Editing a nanobody against a four-helix bundle

The target is a bacterial four-helix bundle protein: MKEKLKKRTQTFAIDCGYLCSRFPATREYDAYCRQLIRCAASVGANYRAACRAKSDADFLNKLKIVEEEADESMYFLEILLIISQKEHQEIKRLLQEANELLSIIVASINTVRKRIKDKK

The starting nanobody, numbered sequentially along its chain: QVQLQESGGGLVQAGGSLRLSCAASGTIVSRNTMGWYRQAPGKEREFVATIRIAGYTYYADSVKGRFTISRDNAKNTVYLQMNSLKPEDTAVYYCAVSSGPGIGRAENYPYWGQGTQVTVSS

A model of the two together, with the target as the first chain:
């Protein structure tokens, strides 16, 4: 599971970069695409950091960062979907992928919270 | 100046339905993440539902399949349709808006309404 998700989050970031390369270099696209590329790459980077956690508490905190970056990635994809006149099919595909990644991370957070609670 | 005004609360028998409304001003509901939260006496405010700017929705497990969040962009209003109500749904319901990312976490919502009371009798 961890190795598959590392690859999946990396692919997500790469695909967001490819999407952004198809938009014009206008003021708003530059701003939104820069933010999307940053947070999409951060999903995988922080997930890999979470996989190196030294405790359940550390793991939980790092997963919360992954959750935030995945949520933010969806936010910028949603903006691009609203303002763009093209690439809607790819934006919707990446939105669905980000939603699935977010759901996996939320489920992991809930599992870790329960494990921490049960150890007390 | 963001303002949110909830309405539609009241007393209803278990199994019944209510539709809550959240009229917004100073913000555009279709361009922001909108959410519903609730707070029962003596308990922490808990997440109910969120609608994102592209229309994706999220629900607390306790309300999935019974509650539906929606919006009317022309009226700048968000709704919460509550079906199959249970006494456990009794709470003050709050509407909230975020200008950034936010799913289910109250800390991501800087603006809140005053709340509307929902009471479900057994």
């Amino acid at each position: 599971m961890k190795e598959k998700l590392k690859k999946r989050t990396q692919t997500f970031a790469i695909d967001c970069g490819y999407l952004c390369s198809r938009f014009p270099a206008t003021r708003e696209y530059d701003a939104y695409c820069r933010q999307l590329i940053r947070c999409a790459a951060s999903v995988g980077a922080n997930y890999r950091a979470a996989c190196r956690a030294k405790s359940d508490a550390d793991f939980l905190n790092k997963l919360k960062i992954v959750e935030e970056e995945a949520d933010e990635s969806m936010y910028f994809l949603e903006i691009l979907l609203i303002i763009s006149q093209k690439e809607h099919q790819e934006i919707k595909r990446l939105l669905q992928e980000a939603n699935e990644l977010l759901s996996i991370i939320v489920a992991s957070i809930n599992t870790v919270r329960k494990r921490i609670k049960d150890k007390k | 100046q963001v303002q949110l005004q909830e309405s539609g609360g009241g007393l209803v028998q278990a199994g019944g339905s209510l539709r809550l409304s959240c009229a917004a001003s100073g913000t555009i509901v279709s361009r922001n993440t909108m959410g519903w939260y609730r707070q029962a006496p003596g308990k922490e405010r808990e997440f109910v539902a969120t609608i994102r700017i592209a229309g994706y929705t999220y629900y607390a497990d306790s309300v999935k399949g019974r509650f539906t969040i929606s919006r009317d962009n022309a009226k700048n209003t968000v709704y919460l349709q509550m079906n199959s109500l249970k006494p456990e749904d009794t709470a003050v319901y709050y509407c909230a808006v975020s200008s950034g990312p936010g799913i289910g976490r109250a800390e991501n919502y800087p603006y809140w309404g005053q709340g509307t009371q929902v009471t479900v009798s057994s």

All structures and binding outcomes here are computed predictions, not measurements.

1. Is the R52H + R105H variant predicted to bind more tightly than the baseline, our starting design? No, less tightly. The binder's R52, in CDR2, forms salt bridges with target D71 and E78, hydrogen-bonds to the D71 backbone and lies against M74. Its R105, in CDR3, pairs with target E67 and E68. Histidine is shorter and mostly uncharged, so it probably serves these acidic residues poorly, and the variant has no reliable placement.

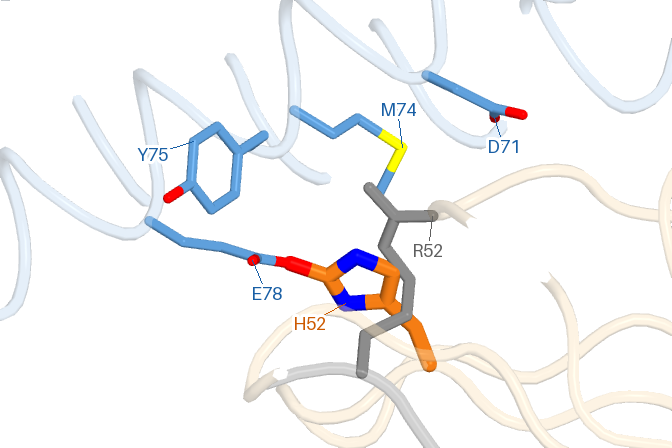
R52H beside target D71, M74, Y75 and E78, with the old side chain gray, the new one orange and target residues blue. Throughout, dashed lines are the polar contacts of just the one model drawn; some don't hold up in repeat predictions, and the text doesn't count them.

2. Does G100H + P101E leave predicted binding intact? No, it impairs it. In CDR3, G100 only grazes target Y75, while P101 rests against target D71, E72 and Y75. The variant's position is uncertain, but a glutamate among those acids could be repelled, and replacing glycine and proline could reshape the loop.

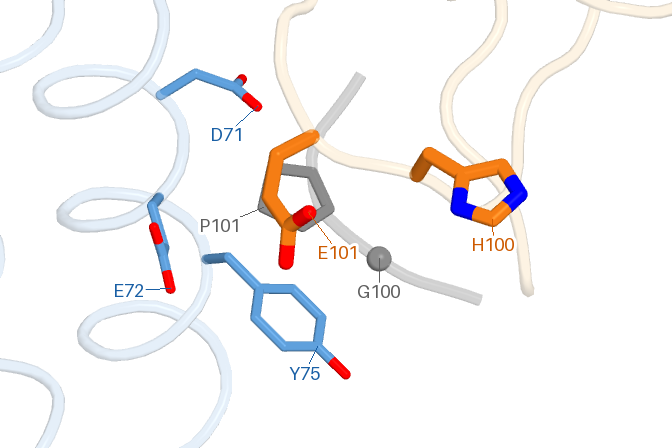
G100H + P101E near target D71, E72 and Y75.

3. Would I53Y + Y58F be expected to raise or lower binding? Neither; it stays about the same, and the baseline stands. In CDR2, I53 packs against target E78 and I82, whereas Y53 merely brushes E78. F58 gives up tyrosine's hydrogen bond to target N99 but lies against N99, L102 and S103. Elsewhere, binder E44 gains a salt bridge with target K117, while binder R105 meets target I109 and nears the like-charged K64. Gains and losses may cancel.

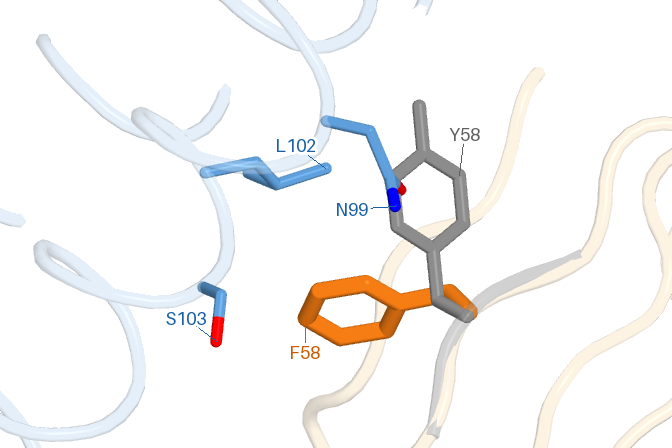
Y58F near target N99, L102 and S103, with the old binder overlaid on the new pose.

4. Does A54I + S99Y improve or worsen modelled binding? It improves it, and this becomes the baseline. The larger I54 in CDR2 keeps alanine's contact with target E78 and reaches L81, a plausible hydrophobic gain. In CDR3, the backbone hydrogen bond from S99 to target Y75 gives way to a faint touch. Binder Y58 shifts its packing from target N99 to L102, and binder I53 leaves E78 and I82. With such mixed changes, neither edit can claim the improvement.

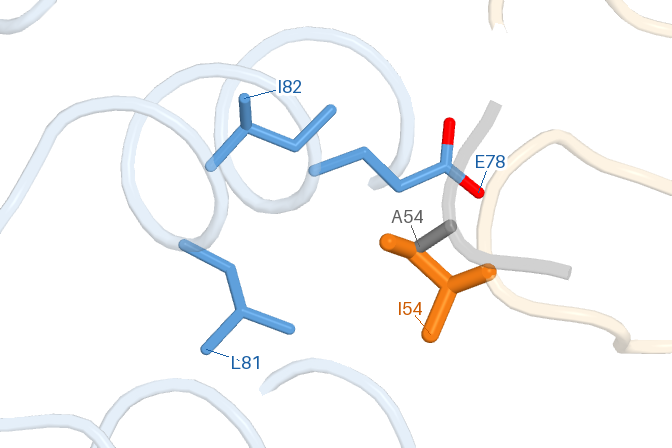
A54I beside target E78, L81 and I82.

5. Would the R52Q + Y56A variant be predicted to bind less well than the baseline? Yes, far less well, with no dependable pose. Glutamine cannot reproduce the salt bridges from R52 to target D71 and E78. Alanine removes the CDR2 ring that covers target M74, L95 and N99, along with its hydrogen bonding to Q96. Either loss could be decisive.

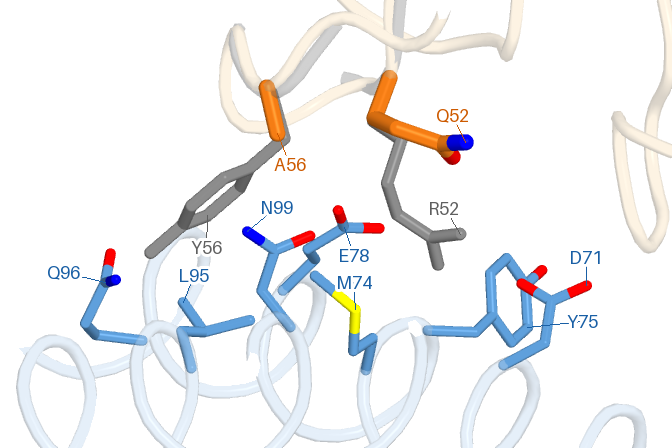
R52Q + Y56A, overlaid on the earlier pose, near target D71, M74, E78, L95 and Q96.

6. Is Y58K + I103D expected to increase affinity? No; a large decrease is expected. Binder Y58 hydrogen-bonds to target N99 and touches L102. Binder I103, in CDR3, packs against target D71 and L102 while its backbone bonds to D71. The variant finds no convincing placement, perhaps because both edits bring charge to a leucine, and the aspartate also faces an acid.

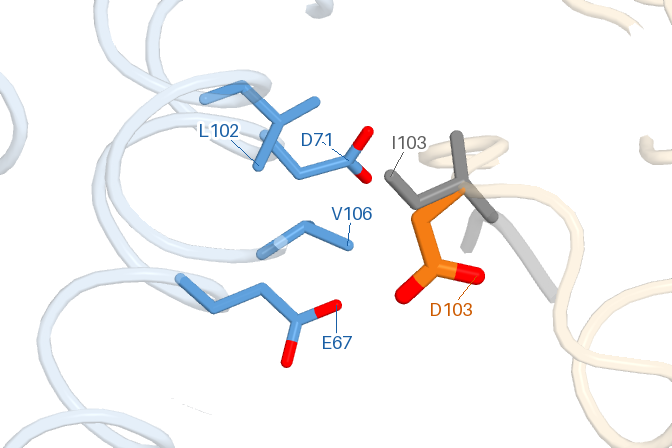
I103D near target E67, D71, L102 and V106.

7. Is the Y99R + R105K variant predicted to bind more tightly than the baseline? Yes, and both edits are carried forward. R99 skims target Y75, just as the tyrosine did. K105 keeps the salt bridge to target E68 but loses the one to E67, and binder I53 returns to target E78. These contacts hardly explain the gain, though extra positive charge may suit this acidic surface.

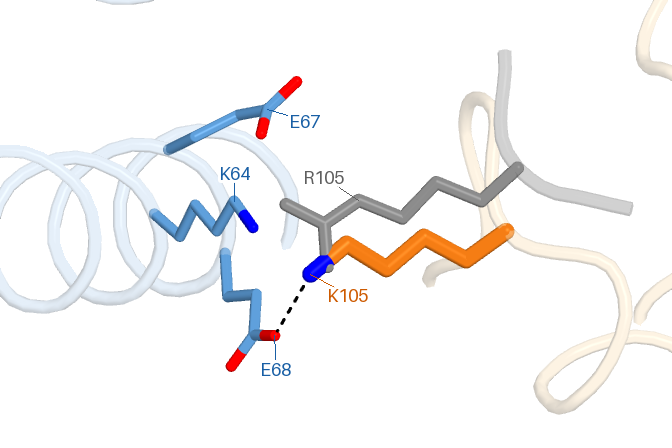
R105K near target K64, E67 and E68.

8. Does Y58I + R99S leave predicted binding intact? No, it impairs it. I58 packs against target N99, L102 and S103 without tyrosine's hydrogen bond, and S99 has no lasting contact. The binder shifts: its F47 meets target V106, Y56 meets L95 and the T57 backbone bonds to N99, but its P101 leaves target E72 and Y75, and I53 leaves E78. The new contacts apparently do not repay the lost ones or the lost charge.

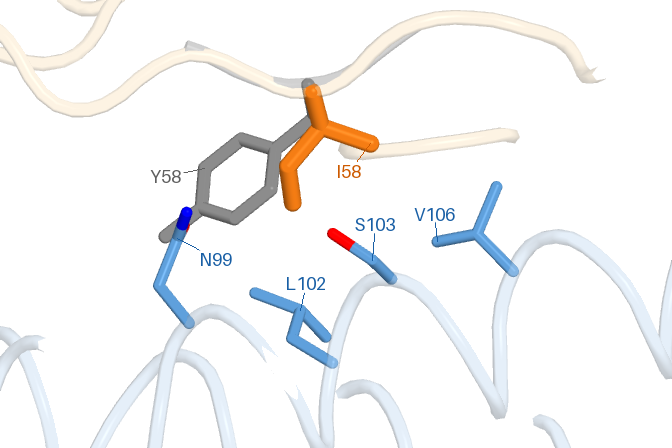
Y58I near target N99, L102, S103 and V106, with the old binder overlaid on the new pose.

9. Would R52S + I103A be expected to raise or lower binding? Lower it sharply, most likely. Serine has neither the charge nor the reach with which R52 spans target D71 and E78, and alanine offers less surface than I103 to lay against D71. No clear pose emerges, plausibly because both loops lose their hold around the same aspartate.

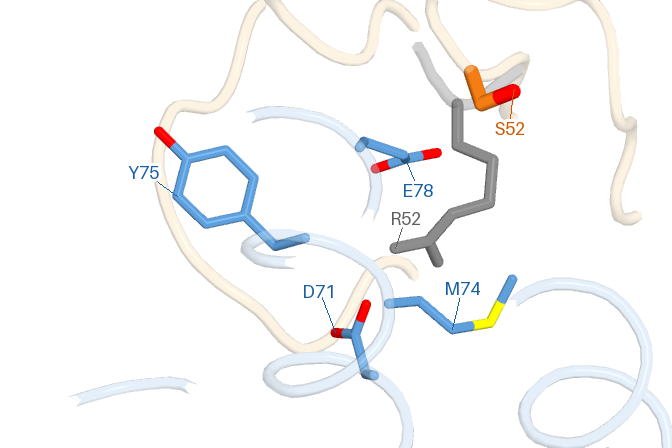
R52S, overlaid on the earlier pose, near target D71, M74, Y75 and E78.

10. Does R52Y + Y58F improve or worsen modelled binding? It worsens it greatly, leaving no trustworthy pose. F58 cannot hydrogen-bond to target N99, but that edit was tolerated alongside I53Y in step 3. Suspicion therefore falls on Y52, which has bulk but no positive charge for target D71 and E78.

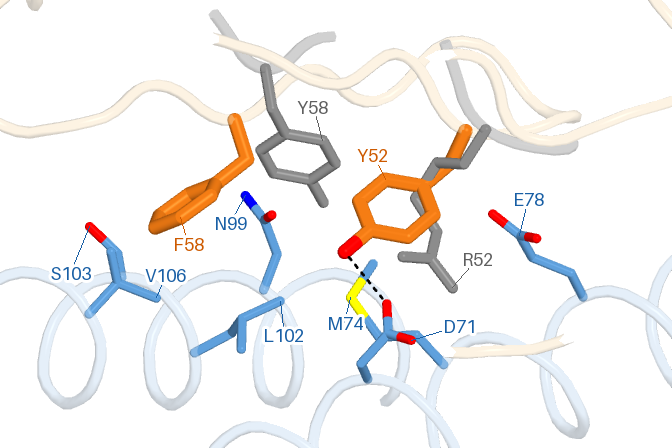
R52Y + Y58F near target D71, M74, E78, N99 and L102.

11. Would the Y58N + K105T variant be predicted to bind less well than the baseline? Yes, much less well. Asparagine is probably too short to stand in for Y58 against target N99 and L102, and threonine cannot form the salt bridge that K105 makes with target E68. The variant cannot be placed reliably, so the blame cannot be divided.

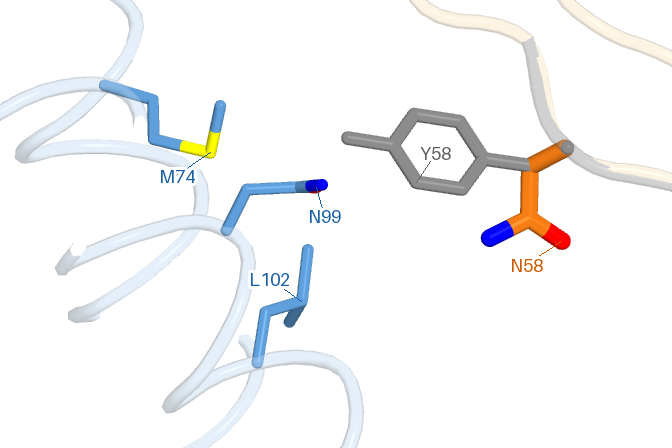
Y58N, overlaid on the earlier pose, near target M74, N99 and L102.

12. Is R52I + G100M expected to increase affinity? No; a steep decrease is expected, with no settled pose. Isoleucine might suit target M74, but it offers nothing to the charges on D71 and E78 that R52 engages. Methionine also adds bulk where G100 only skirts target Y75, which may disturb CDR3.

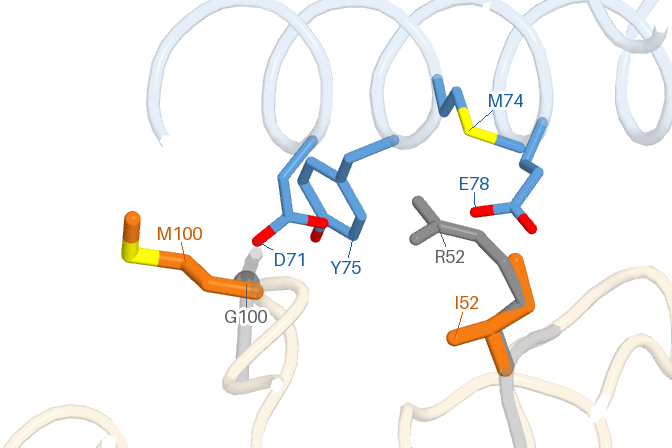
R52I + G100M, overlaid on the earlier pose, near target D71, M74, Y75 and E78.

13. Is the I54A + I103Y variant predicted to bind more tightly than the baseline? Yes, and it becomes the new baseline. Back as alanine, position 54 loses contact with target L95 but keeps its packing and backbone hydrogen bond to E78. Y103 trades isoleucine's backbone bond to target D71 for a hydrogen bond to E67, and packs against both D71 and L102. Binder Y56 also gains contact with target L95 and a bond to the Q96 backbone. A ring with a polar tip plausibly suits the mixed surface by position 103, though the edits are not tested apart.

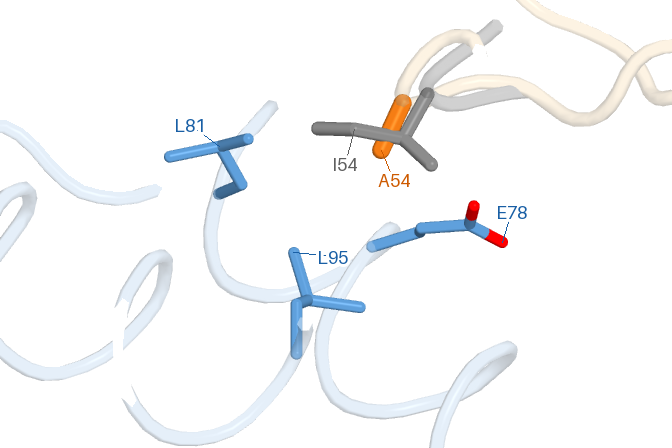
I54A near target E78, L81 and L95.

14. Does Y56N + G100E leave predicted binding intact? No, it impairs it severely. Y56 lies across target M74, L95, Q96 and N99 and hydrogen-bonds to Q96, whereas the smaller N56 turns to E78. E100 makes no stable contact and brings negative charge toward an acidic face. As the binder moves, its A54 loses the bond to target E78, and its Y58 loses the bond to N99 and contact with L102. New packing by these two on target I82, M74 and N99 seems a poor exchange.

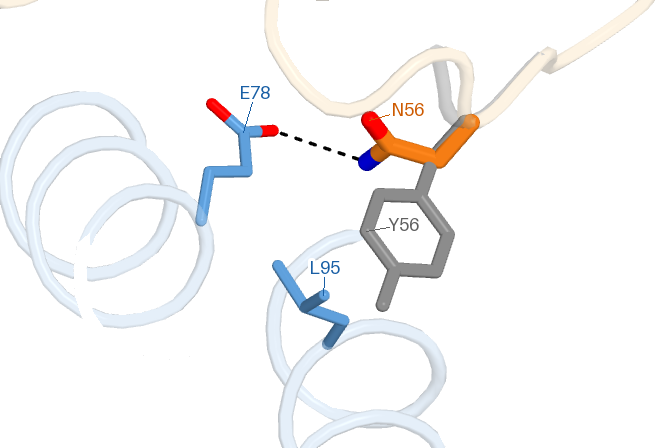
Y56N near target E78 and L95, with the old binder overlaid on the new pose.

15. Would R52P + G102Y be expected to raise or lower binding? Lower it a great deal, most likely, and no credible pose is found. Proline removes the salt bridges of R52 and constrains the CDR2 backbone. G102, in CDR3, bonds to target D71 through its backbone, a close approach that may leave no room for tyrosine.

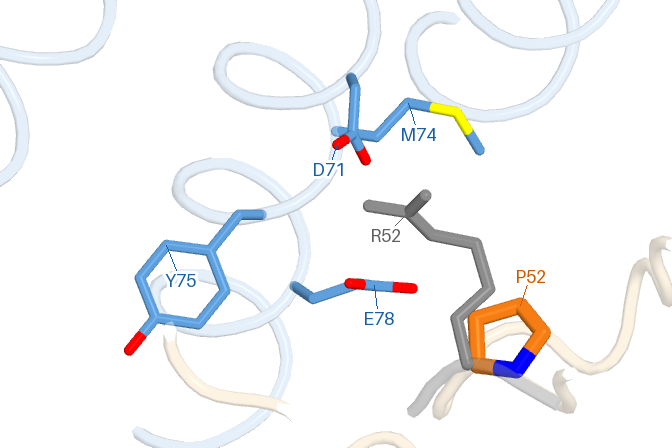
R52P, overlaid on the earlier pose, near target D71, M74, Y75 and E78.

16. Does P101N + Y103N improve or worsen modelled binding? It worsens it drastically. N101 touches target D71 instead of resting on E72 and Y75 as proline does. N103 only brushes target E67, E68 and D71, losing tyrosine's hydrogen bond to E67 and its packing on L102. Small polar side chains seem unable to replace the surface these two rings provide.

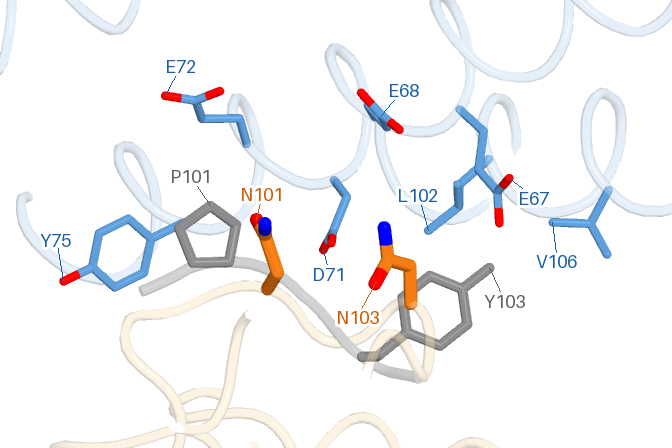
P101N + Y103N near target E67, D71, E72, Y75 and L102.

17. Would the Y56F + Y58Q variant be predicted to bind less well than the baseline? Yes, less well. F56 still covers target M74, L95, Q96 and N99, but without a hydroxyl it no longer hydrogen-bonds to Q96. Q58 loses steady contact with the target, giving up N99 and L102. A new hydrogen bond from binder D61 to target N110 apparently falls short of compensating.

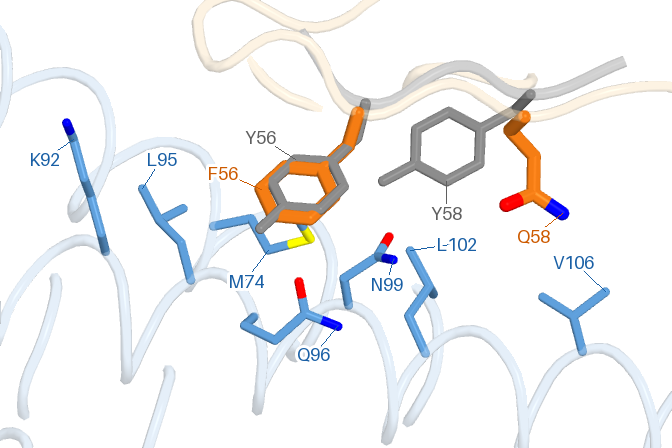
Y56F + Y58Q near target M74, L95, Q96, N99 and L102.

The best design is the one from step 13, which differs from the start by S99R + I103Y + R105K. It is predicted to bind far better than the start, with moderate confidence in its interface.

Its sequence is: QVQLQESGGGLVQAGGSLRLSCAASGTIVSRNTMGWYRQAPGKEREFVATIRIAGYTYYADSVKGRFTISRDNAKNTVYLQMNSLKPEDTAVYYCAVSRGPGYGKAENYPYWGQGTQVTVSS

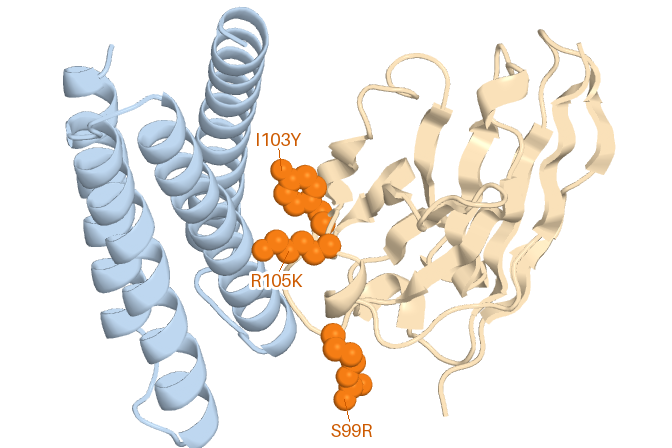
The final complex, with the target pale blue, the binder pale orange and side chains that differ from the start as orange spheres.

What does this target want? The predictions favor positive charge against its acidic residues: arginine at binder position 52, spanning target D71 and E78, and lysine or arginine at 105, facing E68. Every variant lacking R52 fares worse, although each carries a second edit. Arginine at 99 may add helpful charge despite little contact.

They also favor aromatic rings on mixed polar and hydrophobic surfaces: binder Y56 over target M74, L95 and Q96, Y58 at N99 and L102, and Y103 between E67 and L102. Phenylalanine appears tolerable at 58, and alanine suffices at 54. In CDR3, they favor keeping G100, P101 against target E72 and Y75, and G102 bonded to D71. The changes to avoid, judging from these paired edits, are acidic side chains in that stretch of CDR3, loss of positive charge at 52 or 105, and small side chains at 56, 58 or 103.